# Shaping an antibody against ribosome-binding factor A

The target is ribosome-binding factor A from Wolinella succinogenes: MKEKSVKLQRTESLLKEVIPEALSTLSDTRLNSLGVVEVDCSKGKYHAEVYLDAPFATPEEKREILRQLRLAEGTIRDHCLSATGWFKCPRFHFNFDDSTDKANRLDAIFEQLKKERES

The starting antibody Fv, with VH and VL each numbered sequentially: VH: QVQLQQSGPRLVRPSQTLSLTCAISGDSVSNTDYGWSWIRQSPSRGLEWLGRTHWDDRWRNYYAVSVKSRITVNPDTSRNQFTLQLNSVTPEDTALYYCARVYPVDIYYYYFDYWGQGTLVTVSS VL: QSALTQPASVSGSPGQSITISCTGTSSDVEYLDDVSWYQQHPDKAPKVLLYDVSKRPSGVSSRFSGSKSGNTASLTISGLQAEDQADYHCSSYTYKIGEVFGGGTKLTVL

Here is the predicted structure of the unmutated complex.
Amino acid sequence: MKEKSVKLQRTESLLKEVIPEALSTLSDTRLNSLGVVEVDCSKGKYHAEVYLDAPFATPEEKREILRQLRLAEGTIRDHCLSATGWFKCPRFHFNFDDSTDKANRLDAIFEQLKKERES
Amino acid sequence: QVQLQQSGPRLVRPSQTLSLTCAISGDSVSNTDYGWSWIRQSPSRGLEWLGRTHWDDRWRNYYAVSVKSRITVNPDTSRNQFTLQLNSVTPEDTALYYCARVYPVDIYYYYFDYWGQGTLVTVSS
Amino acid sequence: QSALTQPASVSGSPGQSITISCTGTSSDVEYLDDVSWYQQHPDKAPKVLLYDVSKRPSGVSSRFSGSKSGNTASLTISGLQAEDQADYHCSSYTYKIGEVFGGGTKLTVL
């Protein structure tokens, strides 16, 4: 696993704090209470993968939420710039965090297999 | 070569507005690659960043918390300059004022690569 | 008090090497990621000496070098010369405060 720089990790942490604040200012009730699970800037400091949480949304509702977030990206970025004073803000790519559940299940299976080999 | 030339009054009375101008040659105030800041220096506070303006789809302004309620930094594209207005000054605002060009190295890391000559402003009755 | 702490003064003789430190002292500067250094001669504006911890702009002597360890950045001047006598300021950006400067260090060359 490639280790992220401390500077990159701090950018991710700050965006994880500021992006939910920006979302909360939106009037669209589908968007304004979304949780942010993780922010990943591994592709570069000007690109942020934003992983969201909407546990009660159907797949169709999630697709519509993502479509609406893409339309609102400029407003969200403007809020982030105002809140941080940064000279530039990363472009956001919004996702739902279904892959974290899969990775967690795979990790659990892998640890189980590792224990069986050791015994 | 980039040069920043400052002008403005050197004496301001308490409660009045301090106004300074920074004229730019060798670059444009609207250059999207750079920002424009005011910084002041006093024996008691050292160097103190006051605020920045820059163009990113629109003019964006950022001000230090200590002066945010009293400060305005305005670009003037027709004269290729930017100004500082600091309202309601007190003797604590007595300082050597500098304008500077901001070079953004990173999202949140900047340094000041060109500075004006400085203007000593005294706030006194 | 400044969020960045520098020694008030340092001194050295021509030909020696000296080091000036810059330490983050508040929660807003817990990790000193990027540091700039400015040289300021009497009655002159500051001039950028180093940026991004250790990078030199064109025209700055290689006698000036920078490093960082933990929450402390260091400026080292080797082969000290009379014209190095000046004030030296470190600076960094913080999210909540904006740009912050250290209190400055007066370097005296014997």

Every structure and change in binding here comes from prediction, not measurement.

## The CDR-H3 loop and its neighbours

Problem: Keep, cut, or indifferent: isoleucine in place of VH Pro104, aspartate in place of VH Tyr108, glycine in place of VL Tyr31 and glutamate in place of VL Asp33?

Solution: Cut; predicted binding worsens. VH Asp108 gains a salt bridge to target Lys45 but loses the tyrosine's hold on Lys7, and VL Gly31 only grazes target Arg10. Losing two rings may outweigh the new charge pair. The starting design remains the reference, on which mutants are built until one beats it.

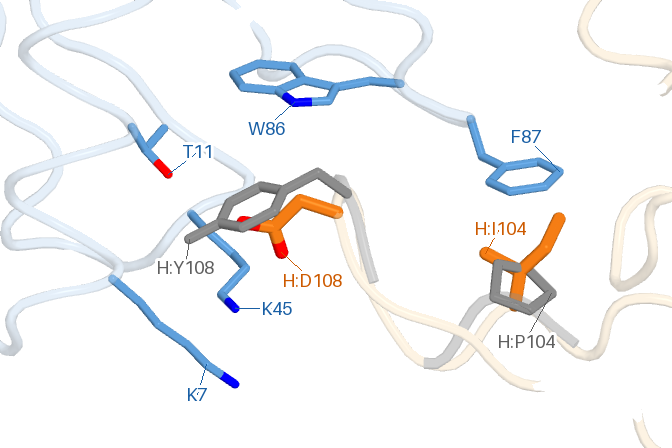
Aspartate in place of VH Tyr108 and isoleucine in place of VH Pro104, with old side chains gray, new ones orange and target residues, including Lys7, Lys45 and Phe87, blue. Dashes in these pictures mark polar contacts in a single prediction; a bond that most other predictions lack is treated as absent in the text.

Problem: Do histidine in place of VH Tyr110 and phenylalanine in place of VL Tyr95 make a weaker or stronger partner?

Solution: Neither, by prediction. VH His110 still rests against target Phe87, without the tyrosine's hydrogen bonds to the backbone. VL Phe95 keeps target Leu14 and trades Thr84 for Trp86.

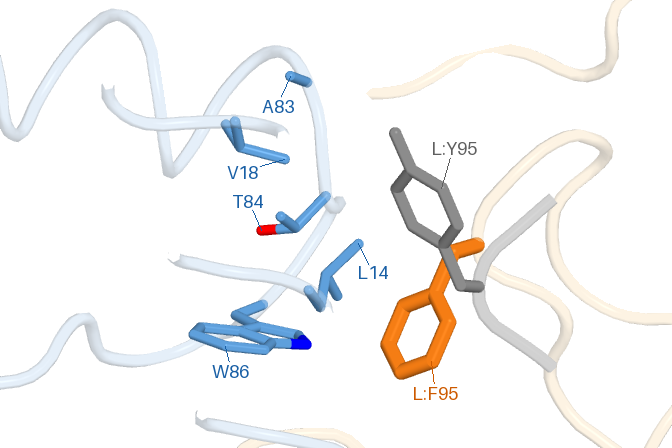
Phenylalanine in place of VL Tyr95, near target Leu14, Thr84 and Trp86.

Problem: Would asparagine in place of VH His54, leucine in place of VH Ile107 and phenylalanine in place of VL Tyr95 leave binding unaffected?

Solution: Yes, essentially, as modelled. VH Leu107 fills the same pocket by target Tyr46, Trp86 and Pro90, VH Asn54 still meets target Phe87, and VL Phe95 adds target Glu17 and Val18. Losses nearby, including a salt bridge to target Lys45, may cancel the gains.

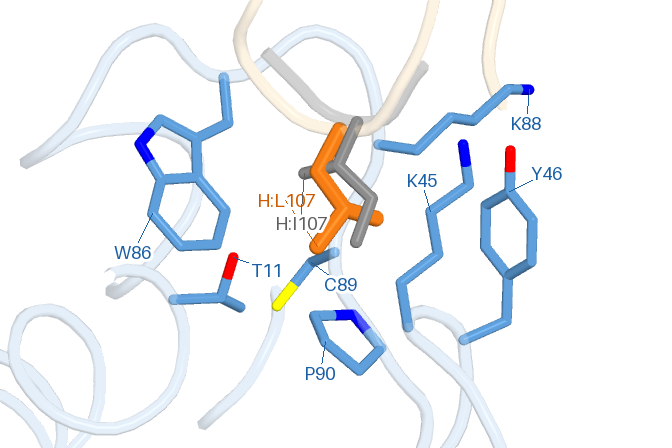
Leucine in place of VH Ile107, among target Tyr46, Trp86 and Pro90.

Problem: What is the call on tyrosine in place of VH His54, tryptophan in place of VH Ile107, asparagine in place of VL Tyr31 and isoleucine in place of VL Thr94?

Solution: Cut; computed binding probably worsens. VH Trp107 extends to target Thr11 and Lys88, VH Tyr54 and VL Asn31 add hydrogen bonds, and VL position 94 still makes no lasting contact. These gains do not explain the result.

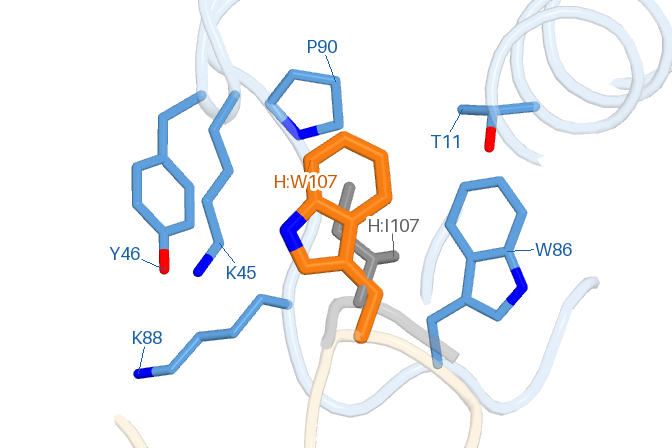
Tryptophan in place of VH Ile107, among target Thr11, Trp86 and Lys88.

Problem: Is binding weaker or stronger with tryptophan in place of VH Tyr34, asparagine in place of VH Arg52, serine in place of VH Tyr110 and glutamate in place of VL Asp33?

Solution: Apparently neither, in the prediction. The shorter VH Asn52 and Ser110 release target Gly85 and Phe87, VH Trp34 stays peripheral, and VL Glu33 preserves the salt bridge to target Arg10. New hydrogen bonds from the CDR-H3 backbone may compensate.

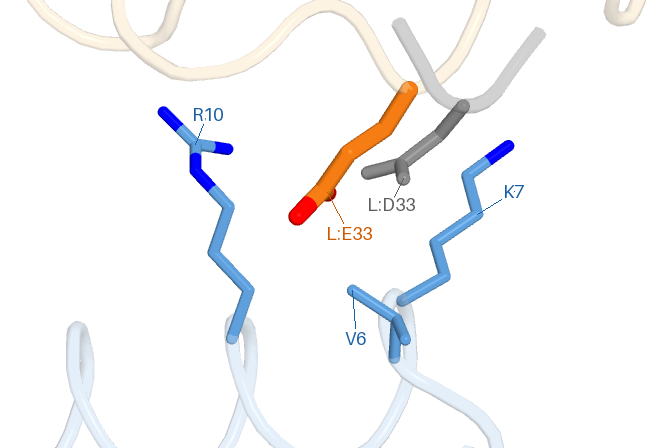
Glutamate in place of VL Asp33, near target Val6, Lys7 and Arg10.

Problem: Is it true that isoleucine in place of VH Val102 and glutamate in place of VL Asp33 leave binding unaffected?

Solution: Yes, predicted binding hardly moves. The larger VH Ile102 reaches target Phe87, while VL Glu33 gives up the salt bridge to target Arg10 and turns to Lys7.

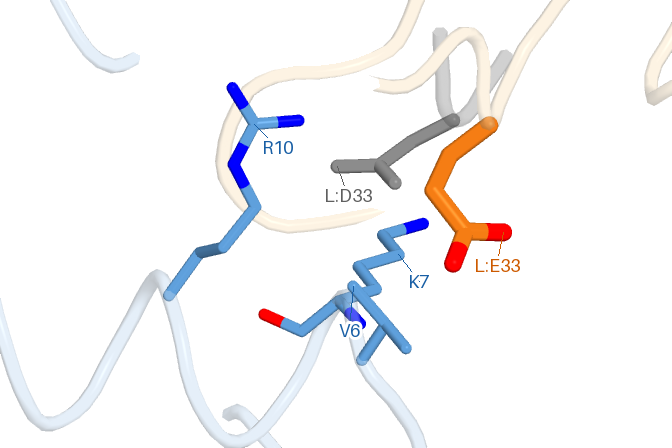
Glutamate in place of VL Asp33, beside target Lys7 and Arg10.

## Around target Trp86 and Phe87

Problem: Keep, cut, or indifferent: tyrosine in place of VH His54 and glutamate in place of VL Asp33?

Solution: Cut; modelled binding worsens. VL Glu33 retains the bridge to target Arg10. VH Tyr54 adds a hydrogen bond to the backbone of target Phe87, but VH Tyr110 stops packing there and VH Asp106 loses its bridge to target Lys45. In this combination, the larger ring may unsettle its neighbours.

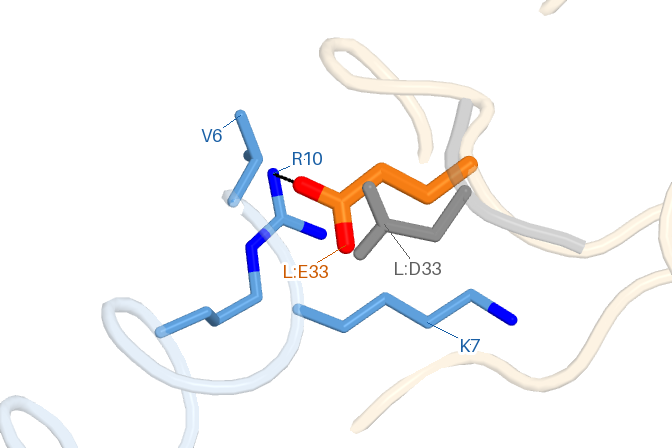
Glutamate in place of VL Asp33, with target Val6, Lys7 and Arg10.

Problem: Do histidine in place of VH Gly35, phenylalanine in place of VH His54 and methionine in place of VH Tyr110 weaken or strengthen binding?

Solution: They weaken it, the prediction suggests. VH His35 engages target Phe87, but VH Phe54 nearly loses it, and VH Met110 lacks the tyrosine's hydrogen bonds. The three new side chains may fit poorly together around one ring.

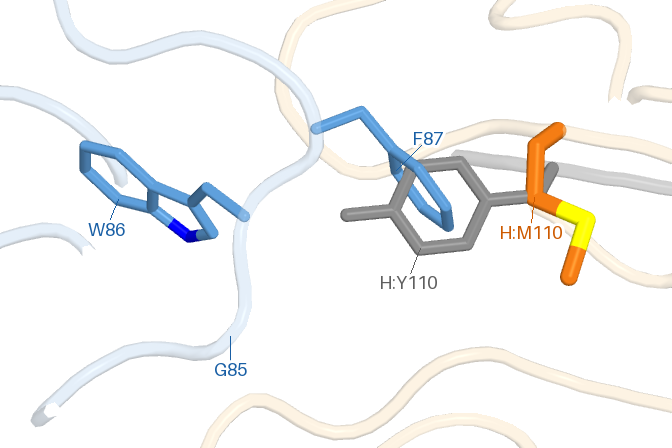
Methionine in place of VH Tyr110, beside target Gly85, Trp86 and Phe87.

Problem: Is binding unaffected by tyrosine in place of VH His54, tryptophan in place of VH Ile107, asparagine in place of VL Tyr31 and leucine in place of VL Ile97?

Solution: No, it is expected to drop. VH Trp107 now reaches target Leu15 and Cys41, VH Tyr54 and VL Asn31 add hydrogen bonds, and VL Leu97 stays off the interface. The cost may lie elsewhere: VH Arg52 leaves target Phe87, and the bridge to target Lys45 breaks.

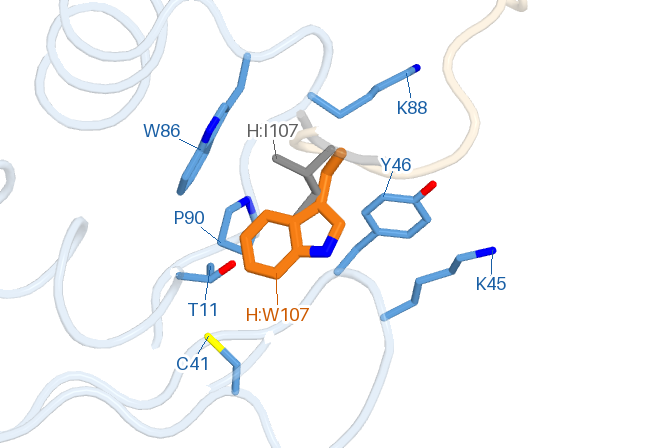
Tryptophan in place of VH Ile107, among target Cys41, Tyr46 and Trp86.

Problem: What is the call on tyrosine in place of VH His54, asparagine in place of VH Asp56, tryptophan in place of VH Ile107 and asparagine in place of VL Tyr31?

Solution: Indifferent; predicted binding is flat. VH Tyr54 and Asn56 gain hydrogen bonds to the target backbone, VH Trp107 adds target Thr11, and VL Asn31 largely releases target Arg10. VH Asn56 may offset the other three mutations, though it is never tested alone.

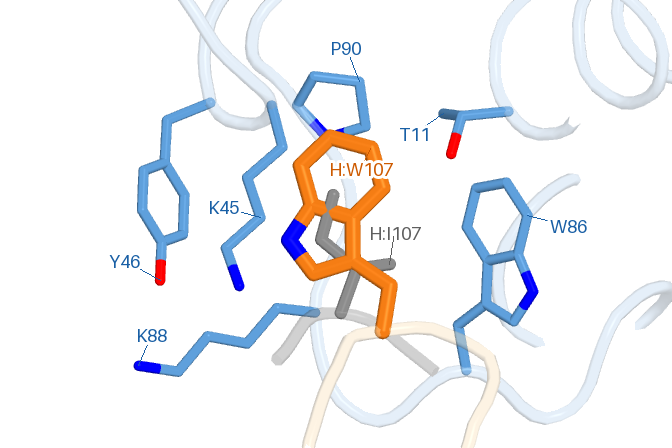
Tryptophan in place of VH Ile107, near target Thr11, Tyr46 and Pro90.

Problem: Do alanine in place of VH Tyr108 and leucine in place of VL Tyr31 make a weaker or stronger partner?

Solution: Neither, as computed. VH Ala108 keeps target Trp86 but loses Lys7, and VL Leu31 lets go of target Arg10. Both tyrosines are dispensable here, so ring loss alone seems insufficient to explain the first mutant.

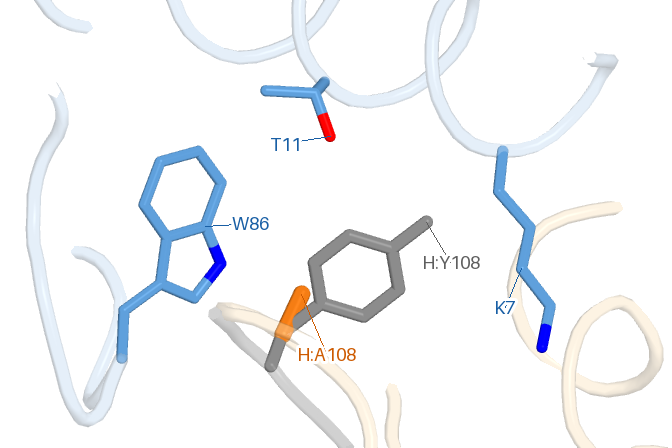
Alanine in place of VH Tyr108, near target Lys7, Thr11 and Trp86.

## CDR-L1 and the helix bearing target Arg10

Problem: Would phenylalanine in place of VH His54, isoleucine in place of VH Pro104, tyrosine in place of VL Asp33 and methionine in place of VL Glu99 leave binding unaffected?

Solution: No, predicted binding rises, and this mutant becomes the reference. VL Tyr33 gives up a salt bridge but lies across target Val6 and Arg10. VH Phe54 and Ile104 maintain contact with target Phe87, while VL Met99 has no steady partner. Better nonpolar coverage is a plausible cause, but no single mutation can take the credit.

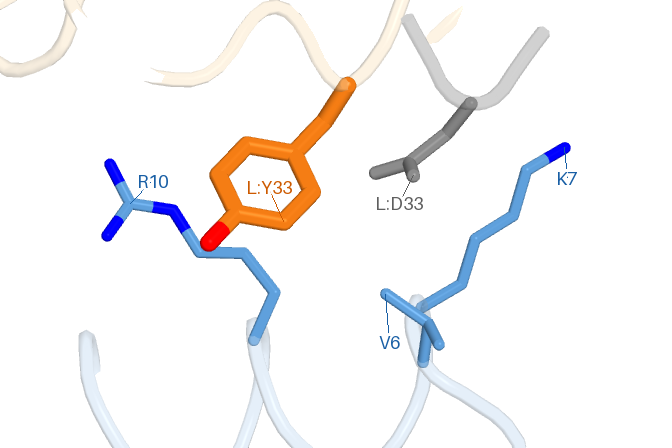
Tyrosine in place of VL Asp33, beside target Val6, Lys7 and Arg10.

Problem: Keep, cut, or indifferent: tryptophan in place of VH Arg52, valine in place of VH Ile107, tryptophan in place of VL Tyr33 and lysine in place of VL Tyr95?

Solution: Cut; modelled binding worsens sharply. The antibody shifts on the target. VH Trp52 loses the hydrogen bond to target Gly85, VH Val107 leaves target Trp86, VL Trp33 leaves target Val6, and VL Lys95 leaves target Leu14. Several nonpolar anchors seem to fail together.

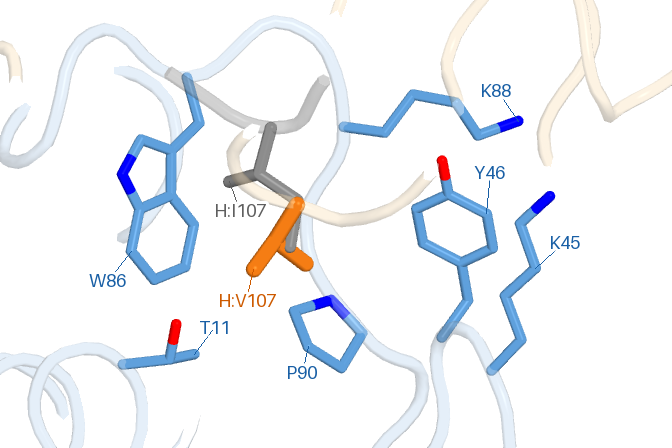
Valine in place of VH Ile107, among target Thr11, Tyr46 and Trp86.

Problem: Is binding weaker or stronger with glutamate in place of VH Tyr109 and glutamate in place of VL Tyr33?

Solution: Neither, by prediction. The glutamates form salt bridges with target Lys7 and Arg10, where the tyrosines only packed. The cost of stripping water from these charges may cancel their attraction.

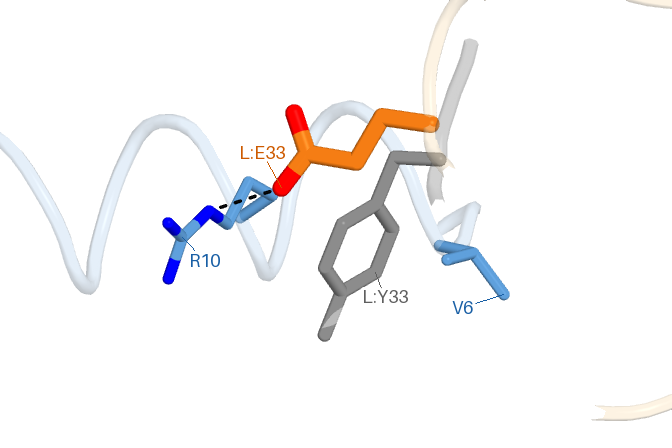
Glutamate in place of VL Tyr33, beside target Val6 and Arg10.

## The rim and the central loops

Problem: Is it true that asparagine in place of VH Asp33 and leucine in place of VL Ile97 leave binding unaffected?

Solution: No, computed binding rises slightly, making this the reference. Neither position steadily touches the target before or after. VH Tyr108 gains packing against target Arg10 and hydrogen bonds to Thr11, so the effect may be indirect.

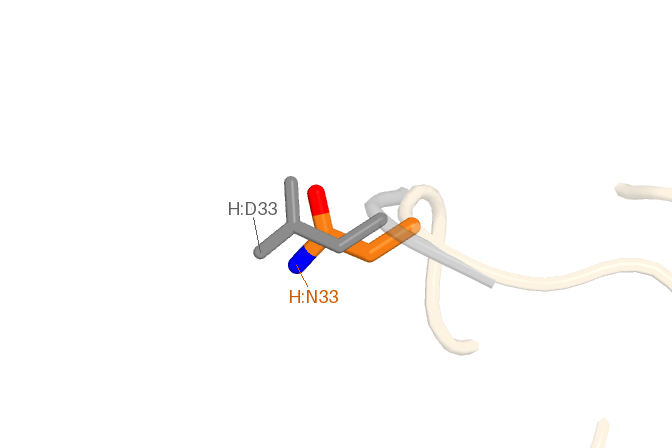
Asparagine in place of VH Asp33, with no target residue close enough to draw.

Problem: What is the call on leucine in place of VH Tyr110, threonine in place of VL Tyr33 and glutamine in place of VL Thr94?

Solution: Indifferent; predicted binding is flat. VH Leu110 still meets target Phe87, VL Thr33 keeps target Arg10 but loses Val6, and VL Gln94 makes no lasting contact. Neither aromatic ring appears essential here.

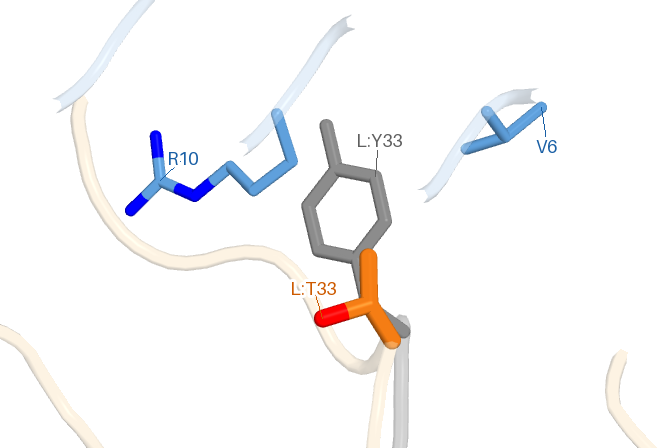
Threonine in place of VL Tyr33, near target Val6 and Arg10.

Problem: Do asparagine in place of VH Phe54, aspartate in place of VH Ile107, histidine in place of VL Tyr93 and phenylalanine in place of VL Tyr95 make a weaker or stronger partner?

Solution: Far weaker, as modelled. VH Asp107 pairs with target Lys45, but both it and VL His93 lose target Trp86. VL Phe95 drops a hydrogen bond to target Glu21, while VH Asn54 keeps target Phe87. Putting a charge in a largely nonpolar pocket is a likely contributor.

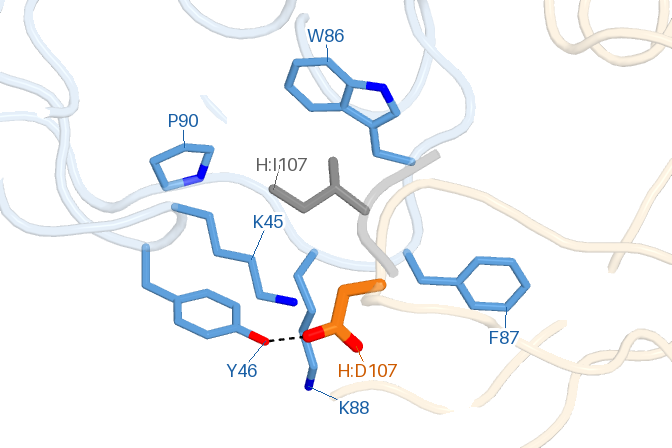
Aspartate in place of VH Ile107, among target Lys45, Tyr46 and Trp86.

Problem: Is binding unaffected by asparagine in place of VH Phe54, asparagine in place of VH Asp56 and proline in place of VH Ile104?

Solution: No, it is expected to drop. VH Asn54 and Pro104 still touch target Phe87, and VH Asn56 bonds to its backbone, but the smaller side chains may cover the ring less well. VH Asp106 also loses its hydrogen bond to target Tyr46.

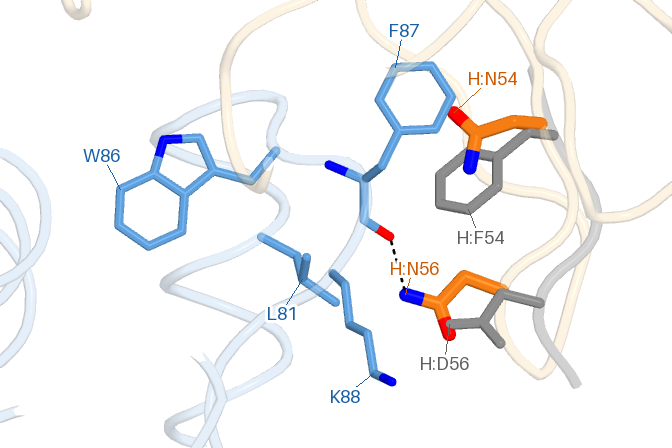
Asparagine in place of both VH Phe54 and VH Asp56, near target Leu81, Phe87 and Lys88.

Problem: Keep, cut, or indifferent: asparagine in place of VH Tyr103, alanine in place of VL Tyr31 and isoleucine in place of VL Thr94?

Solution: Keep; predicted binding improves, and this becomes the reference. Of the three, only VL position 94 even grazes the target, at Arg10, as it did before. Nearby VL Lys96 gains a salt bridge to target Glu21 and contact with Ala83, suggesting an indirect adjustment of the loop.

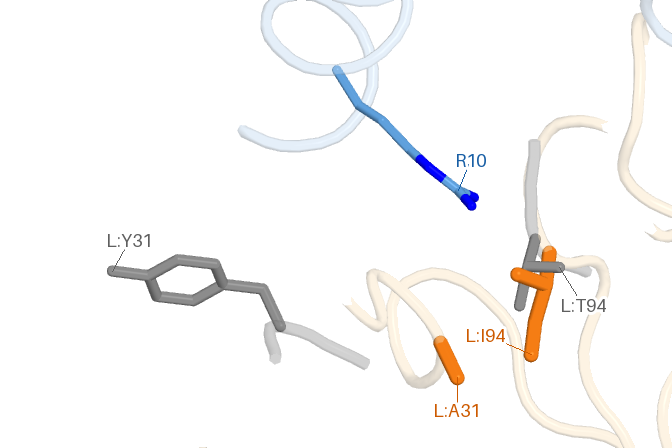
Isoleucine in place of VL Thr94 and alanine in place of VL Tyr31, near target Arg10.

## The whole interface

The best design overall, predicted to bind far better than the start, is: VH: QVQLQQSGPRLVRPSQTLSLTCAISGDSVSNTNYGWSWIRQSPSRGLEWLGRTFWDDRWRNYYAVSVKSRITVNPDTSRNQFTLQLNSVTPEDTALYYCARVNIVDIYYYYFDYWGQGTLVTVSS VL: QSALTQPASVSGSPGQSITISCTGTSSDVEALYDVSWYQQHPDKAPKVLLYDVSKRPSGVSSRFSGSKSGNTASLTISGLQAEDQADYHCSSYIYKLGMVFGGGTKLTVL

It carries forward VH Asn33, Phe54, Asn103 and Ile104, together with VL Ala31, Tyr33, Ile94, Leu97 and Met99.

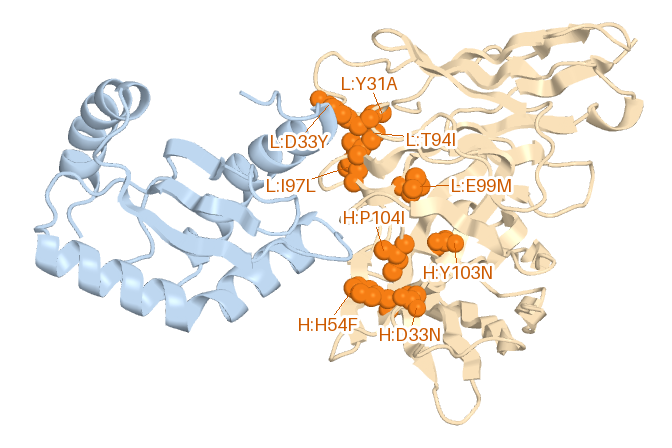
The final complex, with the target pale blue, the binder pale orange and side chains that differ from the start as orange spheres.

The predictions favor a largely nonpolar enclosure for target Phe87, built from VH Phe54, Val102, Ile104 and Tyr110, with VH Arg52 alongside. They favor a medium aliphatic residue, isoleucine or leucine, at VH position 107, against target Tyr46, Trp86 and Pro90. Tyrosines at VH 108 and 109 and VL 33, 93 and 95 cover target Trp86 and the helix from Val6 to Leu14, although several tolerate replacement. Charges pair around this core: VH Arg58 and Arg60 with target Asp78, VH Asp106 with target Lys45, VL Asp52 with target Lys7, and VL Lys96 with target Glu21.

The predictions most disfavor combinations that pull VH position 107 away from target Trp86, as in the mutants carrying valine or aspartate there. Tryptophan at that position and tyrosine at VH 54 never accompany an improvement, and extra salt bridges or hydrogen bonds do not reliably raise predicted binding.